# Recognition of 8-oxo-dGTP Diphosphatase by a Helical Minibinder: A Case Study

The target is bacterial 8-oxo-dGTP diphosphatase, in a sequence that may be one domain of the protein.

Target sequence: MTGTTIKAPLAVCAAVIEKEGKVLLTQRPHGKQQGGFWEFPGGKIDPGESPHQSLKRELSEELAIEIEIDSLLETVYYHYDWGSVLIIAYLCRWTAGELAHIEVADHAWATPEQFSGYHILPADQPILDRLRSRYSEKSTKMNRKREKEMSQSTS

Starting binder sequence: DDEDEQIIDRFLEKDDQFFFVLKQLIKELEEEFKKNKGNGEDKSEISRRAEKLLDIILALTKTQGEVNKEEVEALIRIIRKYLDELR

Predicted starting complex, target first:
Amino acid sequence: MTGTTIKAPLAVCAAVIEKEGKVLLTQRPHGKQQGGFWEFPGGKIDPGESPHQSLKRELSEELAIEIEIDSLLETVYYHYDWGSVLIIAYLCRWTAGELAHIEVADHAWATPEQFSGYHILPADQPILDRLRSRYSEKSTKMNRKREKEMSQSTS
Amino acid sequence: DDEDEQIIDRFLEKDDQFFFVLKQLIKELEEEFKKNKGNGEDKSEISRRAEKLLDIILALTKTQGEVNKEEVEALIRIIRKYLDELR
């Protein structure tokens, strides 16, 4: 008991890659713990790496693609029996490379309406919830702009 | 406040990977705040990100036990300052 200390959370990065109104999900390799579950690509942040450096490395290793990181989307503080995890999710764009399944079993491009069709890791659920909210907000803003522009152009 | 920023700098310069990552996140939030000050569309998103960071830091004070309270309180004050300026 005296040797047990509370450790800082494990830092993990995740990439939310948007393309044509969809986001990239990847499937964990079969035969691994929680194999077949779906998640956002990413992984542990190595010592001395920034979150941006980690994401670029992980996407190259898992999928053979290059990304540009746009902005912080969401942070998730998740508790497991063995410790805590801080997941840092960024909005990203695929900029180069041909997607290959190097360290994943499969991939899918999904809209927020399609998320319920995937067995997604529980720790990623808050990211899914944020995306549902974000896409709803974007749709509402675009509708208001169109209505405003139509009103102004009918004069 | 300058004193709070000095305390935060000492806290964030620890070798701990987690605190290095926190420094990066706070820096990104600060940059977003400066970039989008006065832009109504981005204020709610910046506020939400700041509130999430505040929640994480507060959770650390409840579950960690060995967190330096002075450094955590300085982090809280800086984030709350950003939230107040967004109102």

No binding was measured here: the structures and the effects of every mutation are computed, the output of a structure prediction model.

## The first helix and the strand surface

The first step combined Gln17Phe, on the binder's first helix, with Leu53Phe, on its second. The pair is predicted to be damaging, and the parent sequence was kept. Gln17 had hydrogen-bonded to the backbone of target Ile45, while Leu53 had no steady partner. With both phenylalanines present, the model could not place the binder reliably, so the contacts cannot explain the loss.

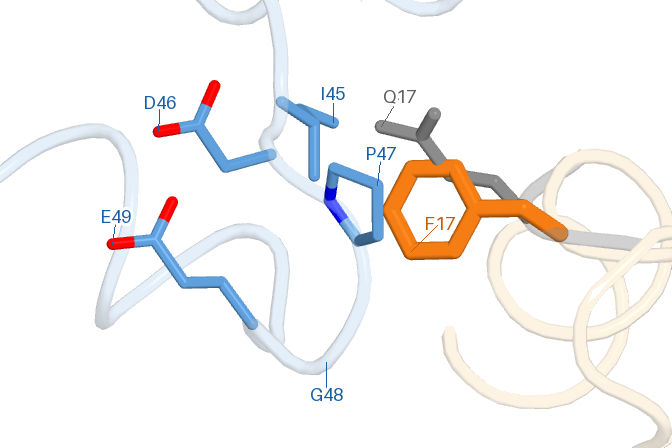
Gln17Phe near target Ile45, Asp46, Pro47, Gly48 and Glu49, with the old side chain in gray, the new one in orange and the target in blue. In every panel, a dashed line is a polar contact in that particular model; some don't hold up in repeat predictions, and the text doesn't count them.

Next came Leu25Val on the first helix, with Leu53Phe and Leu60Ile on the second. Together they are expected to enhance affinity greatly, and all three were carried forward. Val25 kept its contact with target Ile88 but lost Leu72, which binder Leu29 now reached. Phe53 gained Thr75, and Ile60 touched Tyr77 as well as Pro9. The added nonpolar contact on the second helix probably helped, though the three effects cannot be separated.

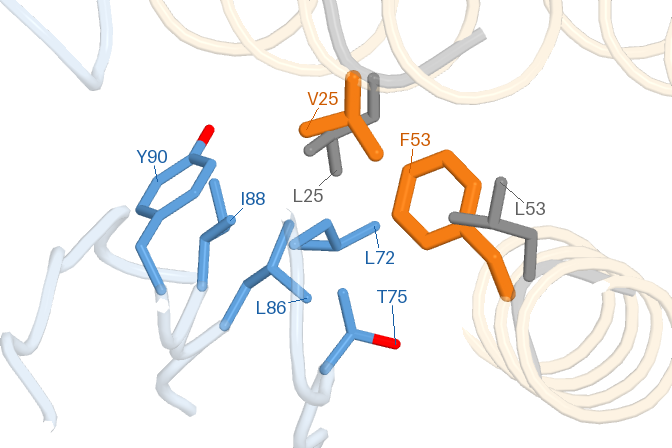
Leu25Val and Leu53Phe beside target Leu72, Thr75, Leu86, Ile88 and Tyr90.

Phe11Arg and Phe18Ile, both on the first helix, were then joined by Glu51Arg on the second. This set is predicted to be advantageous and became part of the parent sequence. Ile18 held on to target Pro9 and Leu86 with a smaller nonpolar side chain. Neither arginine touched the target. Elsewhere, binder Val21 gained Ile88, and Gln17 exchanged a hydrogen bond to the backbone of Gly48 for one to that of Ile45. The contacts do not show which mutation mattered most.

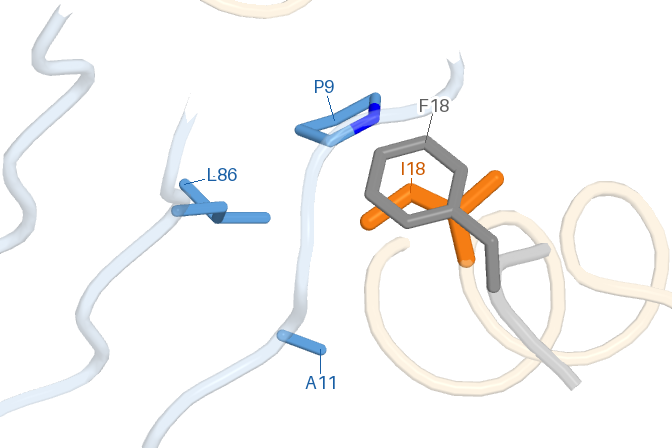
Phe18Ile against target Pro9, Ala11 and Leu86.

The following step paired Phe20Tyr, on the first helix, with Phe53Leu, on the second. The change is predicted to be tolerated, with no real gain, so the parent sequence stood. Phe20 had packed against target Ser50; Tyr20 made only light contact with Gly48, Glu49 and Ser50. Leu53 likewise touched Thr75 more weakly than Phe53 had. New contacts from binder Ile18, Leu22 and Val25 to Ala11, Leu86 and Leu72 may have offset these losses.

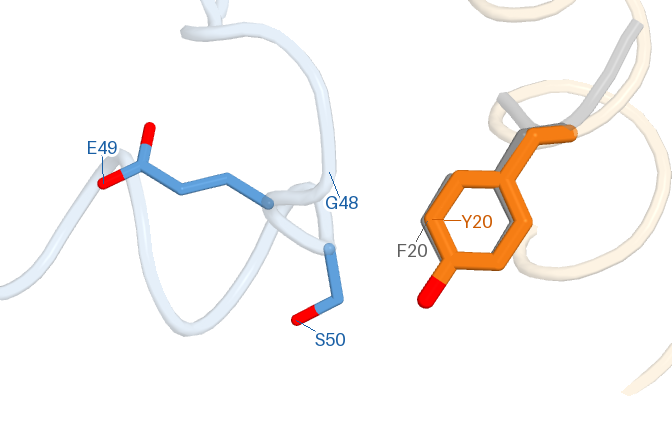
Phe20Tyr near target Gly48, Glu49 and Ser50.

## The second helix beside Pro9, Tyr77 and the strand edge

Leu22Ile on the first helix was tried with Ile56Leu and Ile60Arg on the second. The combination is expected to reduce affinity, and it was not kept. In the parent sequence, Ile56 lay against target Thr75, Val76 and Tyr77, and Ile60 against Pro9 and Tyr77. The binder now settled in a different pose, in which neither replacement touched the target, although Ile22 packed against Leu86. A charged arginine is probably a poor match for the nonpolar contacts at position 60, but the shared step leaves this unproven.

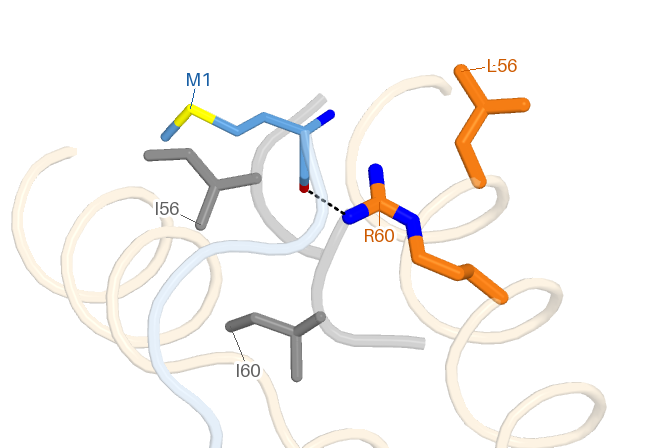
Ile56Leu and Ile60Arg, with the old binder laid onto the new pose and target Met1 drawn.

Two other second-helix positions changed in the next step, Arg49Trp and Gln64Asn. This pair is predicted to be damaging, and the parent sequence was retained. Arg49 had hydrogen-bonded to the backbone of target Leu72; Trp49 instead spread over Leu72, Leu73, Glu74 and Thr75. Asn64 gained a hydrogen bond to the backbone of Ala8, while binder Glu45 lost its salt bridge with Arg130. Broad aromatic contact apparently did not repay the lost polar links.

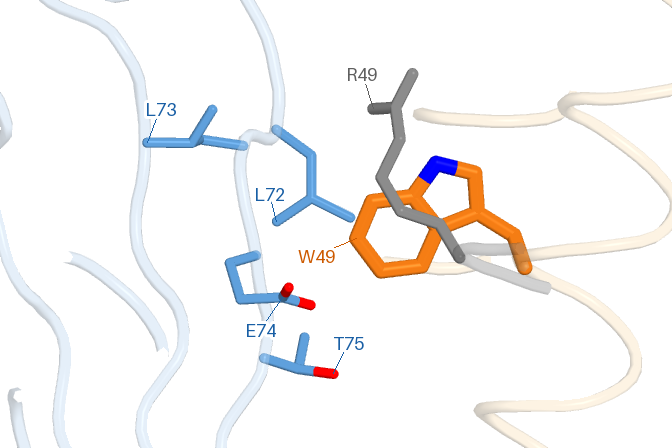
Arg49Trp across target Leu72, Leu73, Glu74 and Thr75.

Leu22Val, Ala59Met and Ile60Gln were introduced together, the first on helix one and the others on helix two. The trio is predicted to be severely damaging and was dropped. The pose shifted: Met59 lost the contact Ala59 had made with target Tyr77, and Gln60 lost both Pro9 and Tyr77. Salt bridges from binder Glu45 to Arg130 and from Arg48 to Glu74 also disappeared. Polar glutamine probably suits the nonpolar contacts of position 60 badly, but larger Met59 may share the blame.

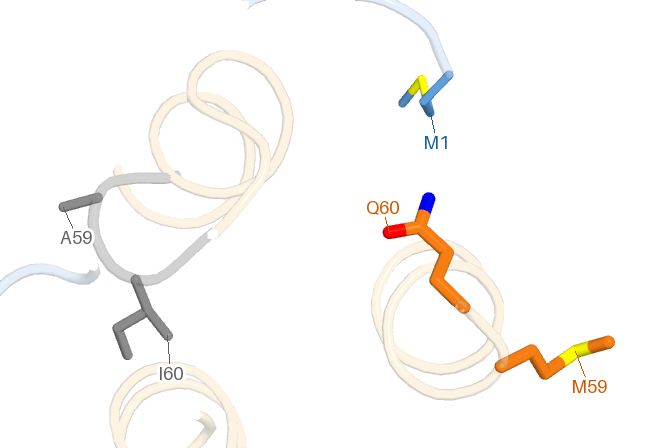
Ile60Gln and Ala59Met, with the old binder laid onto the new pose and target Met1 drawn.

Asp15Asn, on the first helix, accompanied Arg48Glu and Arg49Lys on the second. The model predicts little net change, and the parent sequence continued. Arg48 had bridged to target Glu74 while lying near the like-charged Arg130; Glu48 bridged to Arg130 instead. Binder Glu45 lost its own bridge to that arginine. Lys49 preserved the hydrogen bond to the backbone of Leu72. The near-neutral result may reflect one set of charge pairs replacing another.

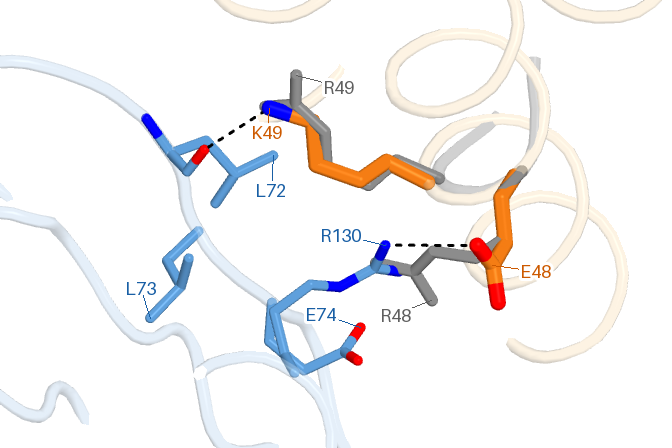
Arg49Lys and Arg48Glu near target Leu72, Leu73, Glu74 and Arg130.

On the first helix, Leu22Phe and Gln24Lys were combined with Ile56Leu on the second. These mutations are predicted to be tolerated without improving on the parent sequence, which remained in place. Phe22 packed more firmly on target Leu86, and Lys24 reached Ser50 while keeping Pro51. Leu56 preserved every contact of Ile56, with Thr75, Val76 and Tyr77. Exchanging one nonpolar side chain for another of similar size probably cost little here.

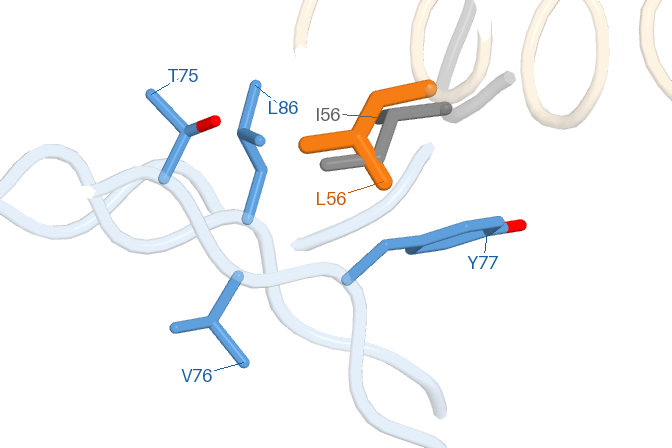
Ile56Leu beside target Thr75, Val76, Tyr77 and Leu86.

## His52, Tyr90 and the backbone of Leu72

Lys14Glu and Glu28Leu, on the first helix, were tested with Arg49Ile on the second. The set is expected to reduce affinity, so the parent sequence was left unchanged. Glu14 formed a salt bridge with target Lys7. Leu28, however, kept only packing against His52 and Tyr90, where Glu28 had hydrogen-bonded to both. Ile49 packed on Leu72 and Leu73 but lost the hydrogen bond to the Leu72 backbone. Two nonpolar replacements had given up polar interactions, a plausible reason for the decline.

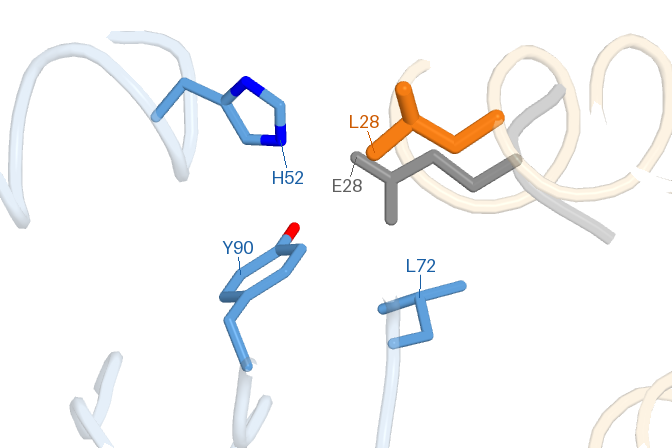
Glu28Leu near target His52, Leu72 and Tyr90.

Glu28Asp, on the first helix, then appeared with Thr63Glu, near the end of the second. Both were carried forward, since the pair is predicted to be advantageous. Asp28 retained the hydrogen bonds to target His52 and Tyr90 and packed against both. Where Thr63 had only grazed Tyr77, Glu63 hydrogen-bonded to Tyr77 and His79. Binder Glu41 also gained a salt bridge with Lys141. The added polar contacts likely contributed, but neither mutation was isolated.

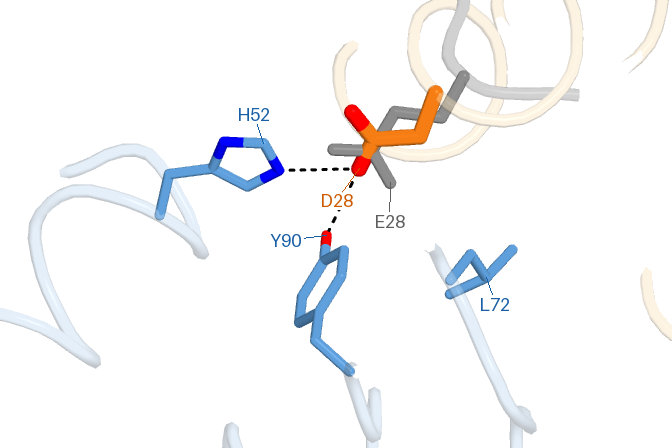
Glu28Asp beside target His52, Leu72 and Tyr90.

Gln17Glu and Val25Ala, on the first helix, joined Arg49Trp on the second. A large loss of affinity is predicted, and the parent sequence was kept. Glu17 packed on target Pro47 but lost the hydrogen bonds Gln17 had made to the backbone of Ile45 and Asp46. Ala25 still touched Ile88. Trp49 again covered Leu72 through Thr75 without the hydrogen bond to the Leu72 backbone, and binder Lys52 lost its own to Thr75. These combined polar losses may explain much of the damage.

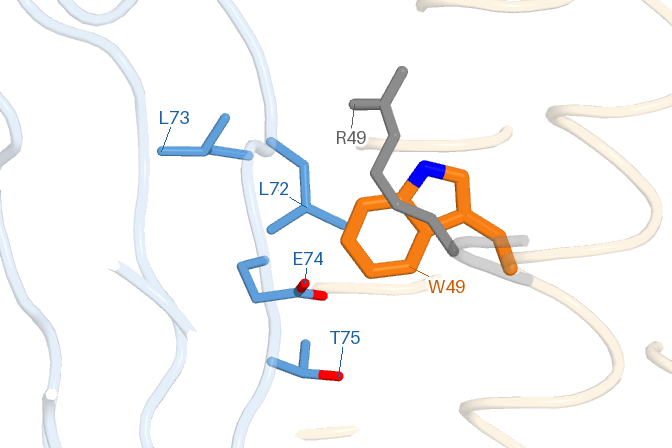
Arg49Trp over target Leu72, Leu73, Glu74 and Thr75.

Asp15Leu, on the first helix, was combined with Arg49Lys and Phe53Leu on the second. The model predicts an advantage, and the three entered the parent sequence. Leu15 made a new contact with target Ala8, while Lys49 kept the hydrogen bond to the Leu72 backbone and packed on that residue. Leu53 still reached Thr75. Binder Ile18, Leu22 and Val25 gained Ala11, Leu86 and Leu72, respectively. Greater nonpolar contact along the first helix is a reasonable, though shared, explanation.

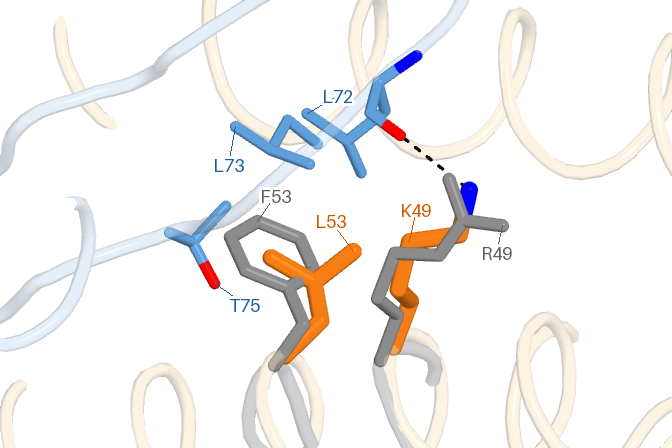
Arg49Lys and Phe53Leu near target Leu72, Leu73 and Thr75.

## The outer faces and the charged rim

Asp55Arg, on the second helix, was paired with Glu70Ala on the third. Predicted affinity was essentially unchanged, and the parent sequence stayed as it was. Neither position contacted the target before or after mutation, which fits the small effect.

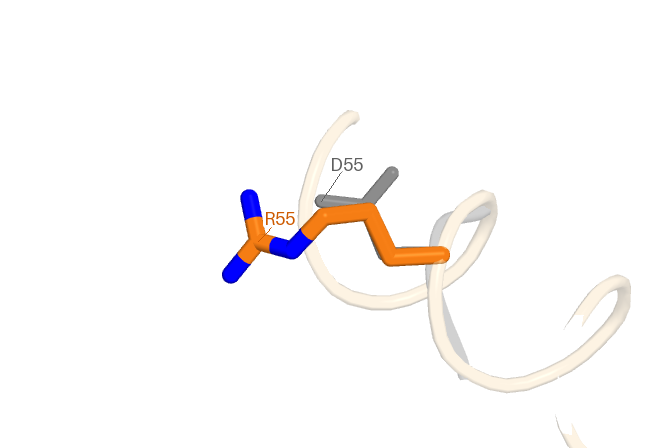
Asp55Arg, with no target residue close enough to be drawn.

Glu32Gln, late in the first helix, was tried alongside the same Glu70Ala. The pair is predicted to be tolerated but was not adopted. Gln32 still packed on target Ser71, though it lost Glu32's hydrogen bond to the Leu72 backbone. New packing by binder Lys14 on Ala8 and Lys49 on Leu73 may have compensated.

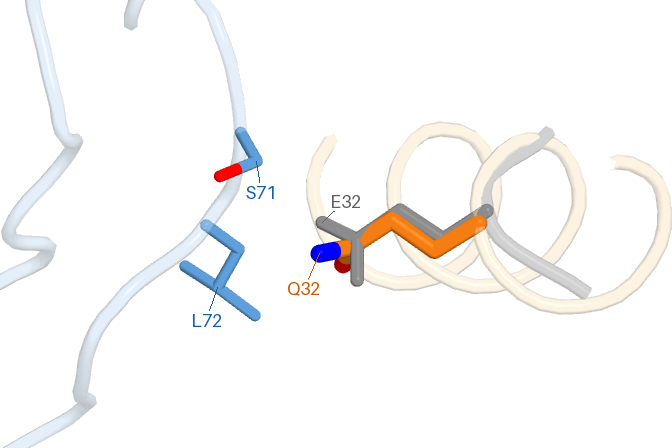
Glu32Gln beside target Ser71 and Leu72.

Gln17Glu returned on the first helix, now with Glu41Lys and Arg48Tyr on the second. No clear change is predicted, and the parent sequence persisted. Glu17 exchanged its backbone partners for packing on target Pro47, and Lys41 sat near like-charged Lys141 where Glu41 had formed a salt bridge. Tyr48 lost the bridge to Glu74 but hydrogen-bonded to it and packed on Arg130. That versatile aromatic side chain may have softened the other losses.

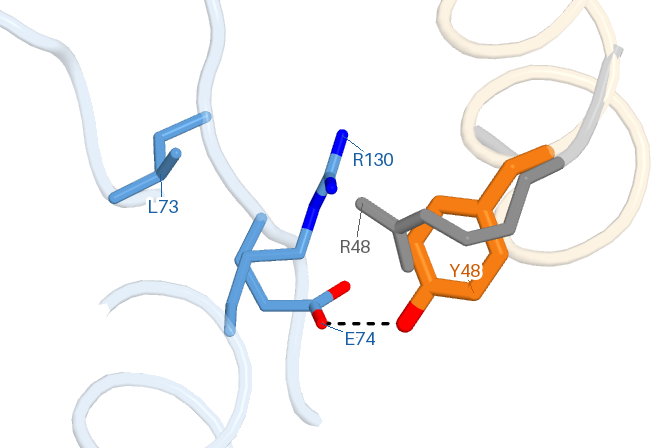
Arg48Tyr near target Leu73, Glu74 and Arg130.

Glu13Lys, on the first helix, and Leu58Glu, on the second, formed the next step. Both are predicted to be tolerated together, without a gain that would displace the parent sequence. Neither side chain met the target in either version, so a small effect is unsurprising.

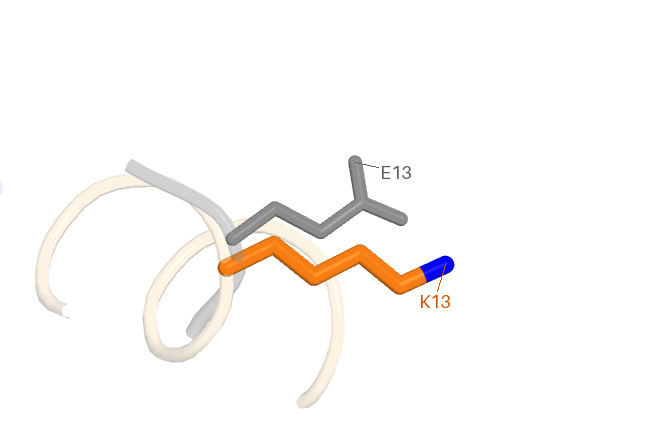
Glu13Lys, with no target residue close enough to be drawn.

The last step brought back Gln17Phe, this time with Asn36Trp at the far end of the first helix. Affinity is expected to stay about the same, and the parent sequence was not replaced. Phe17 packed on target Ile45, Asp46 and Pro47 in place of hydrogen bonds to the backbone of the first two. Trp36 found no partner. Nonpolar packing may have roughly balanced the lost polar contact.

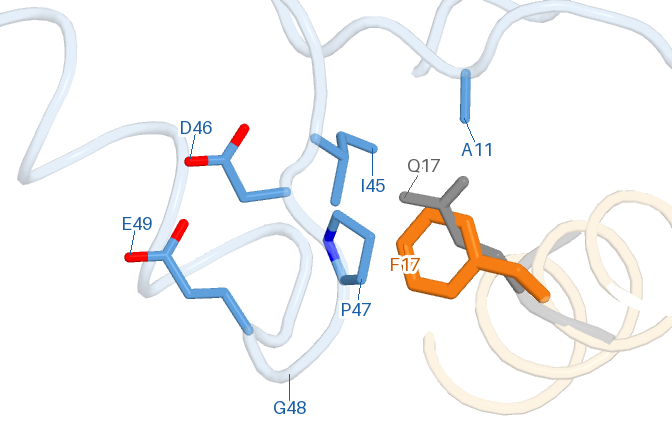
Gln17Phe near target Ala11, Ile45, Asp46, Pro47, Gly48 and Glu49.

## The resulting complex

The best design overall is the parent sequence established with Asp15Leu, Arg49Lys and Phe53Leu. It is predicted to be far better than the starting binder.

Final binder sequence: DDEDEQIIDRRLEKLDQIFFVLKQVIKDLEEEFKKNKGNGEDKSEISRKARKLLDIILAITKEQGEVNKEEVEALIRIIRKYLDELR

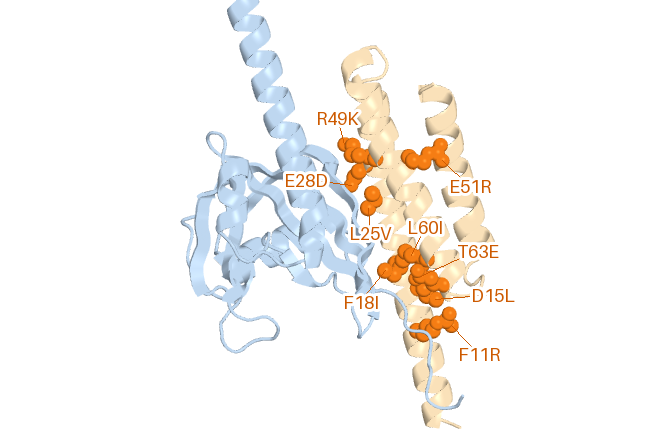
The whole final complex, with the target in pale blue, the binder in pale orange and side chains that differ from the start as orange spheres.

## What this target wants from a binder

The predictions favor a nonpolar stripe on the first helix: Leu15, Ile18, Val21, Leu22 and Val25, facing target Ala8, Pro9, Ala11, Leu72, Leu86 and Ile88. On the second helix, Ile56 and Ile60 continue it toward Pro9 and Tyr77. Leucine also served at 56 when the pose held. Arginine and glutamine at 60 both appeared in damaging sets, so polar side chains there are best avoided, although neither was tested alone.

Polar positions frame this stripe. An acid at 28 suits His52 and Tyr90, and Glu63 adds Tyr77 and His79. Position 49 favors a side chain that hydrogen-bonds to the Leu72 backbone, as arginine and lysine do; tryptophan and isoleucine lost that bond, always in damaging combinations.

Other sites look more forgiving. Position 48 accepted arginine, glutamate or tyrosine, and position 17 accepted glutamine, glutamate or phenylalanine in the final background, though the latter two had also appeared in damaging sets. Mutations at positions that do not touch the target, such as 13, 55, 58 and 70, offered little predicted benefit.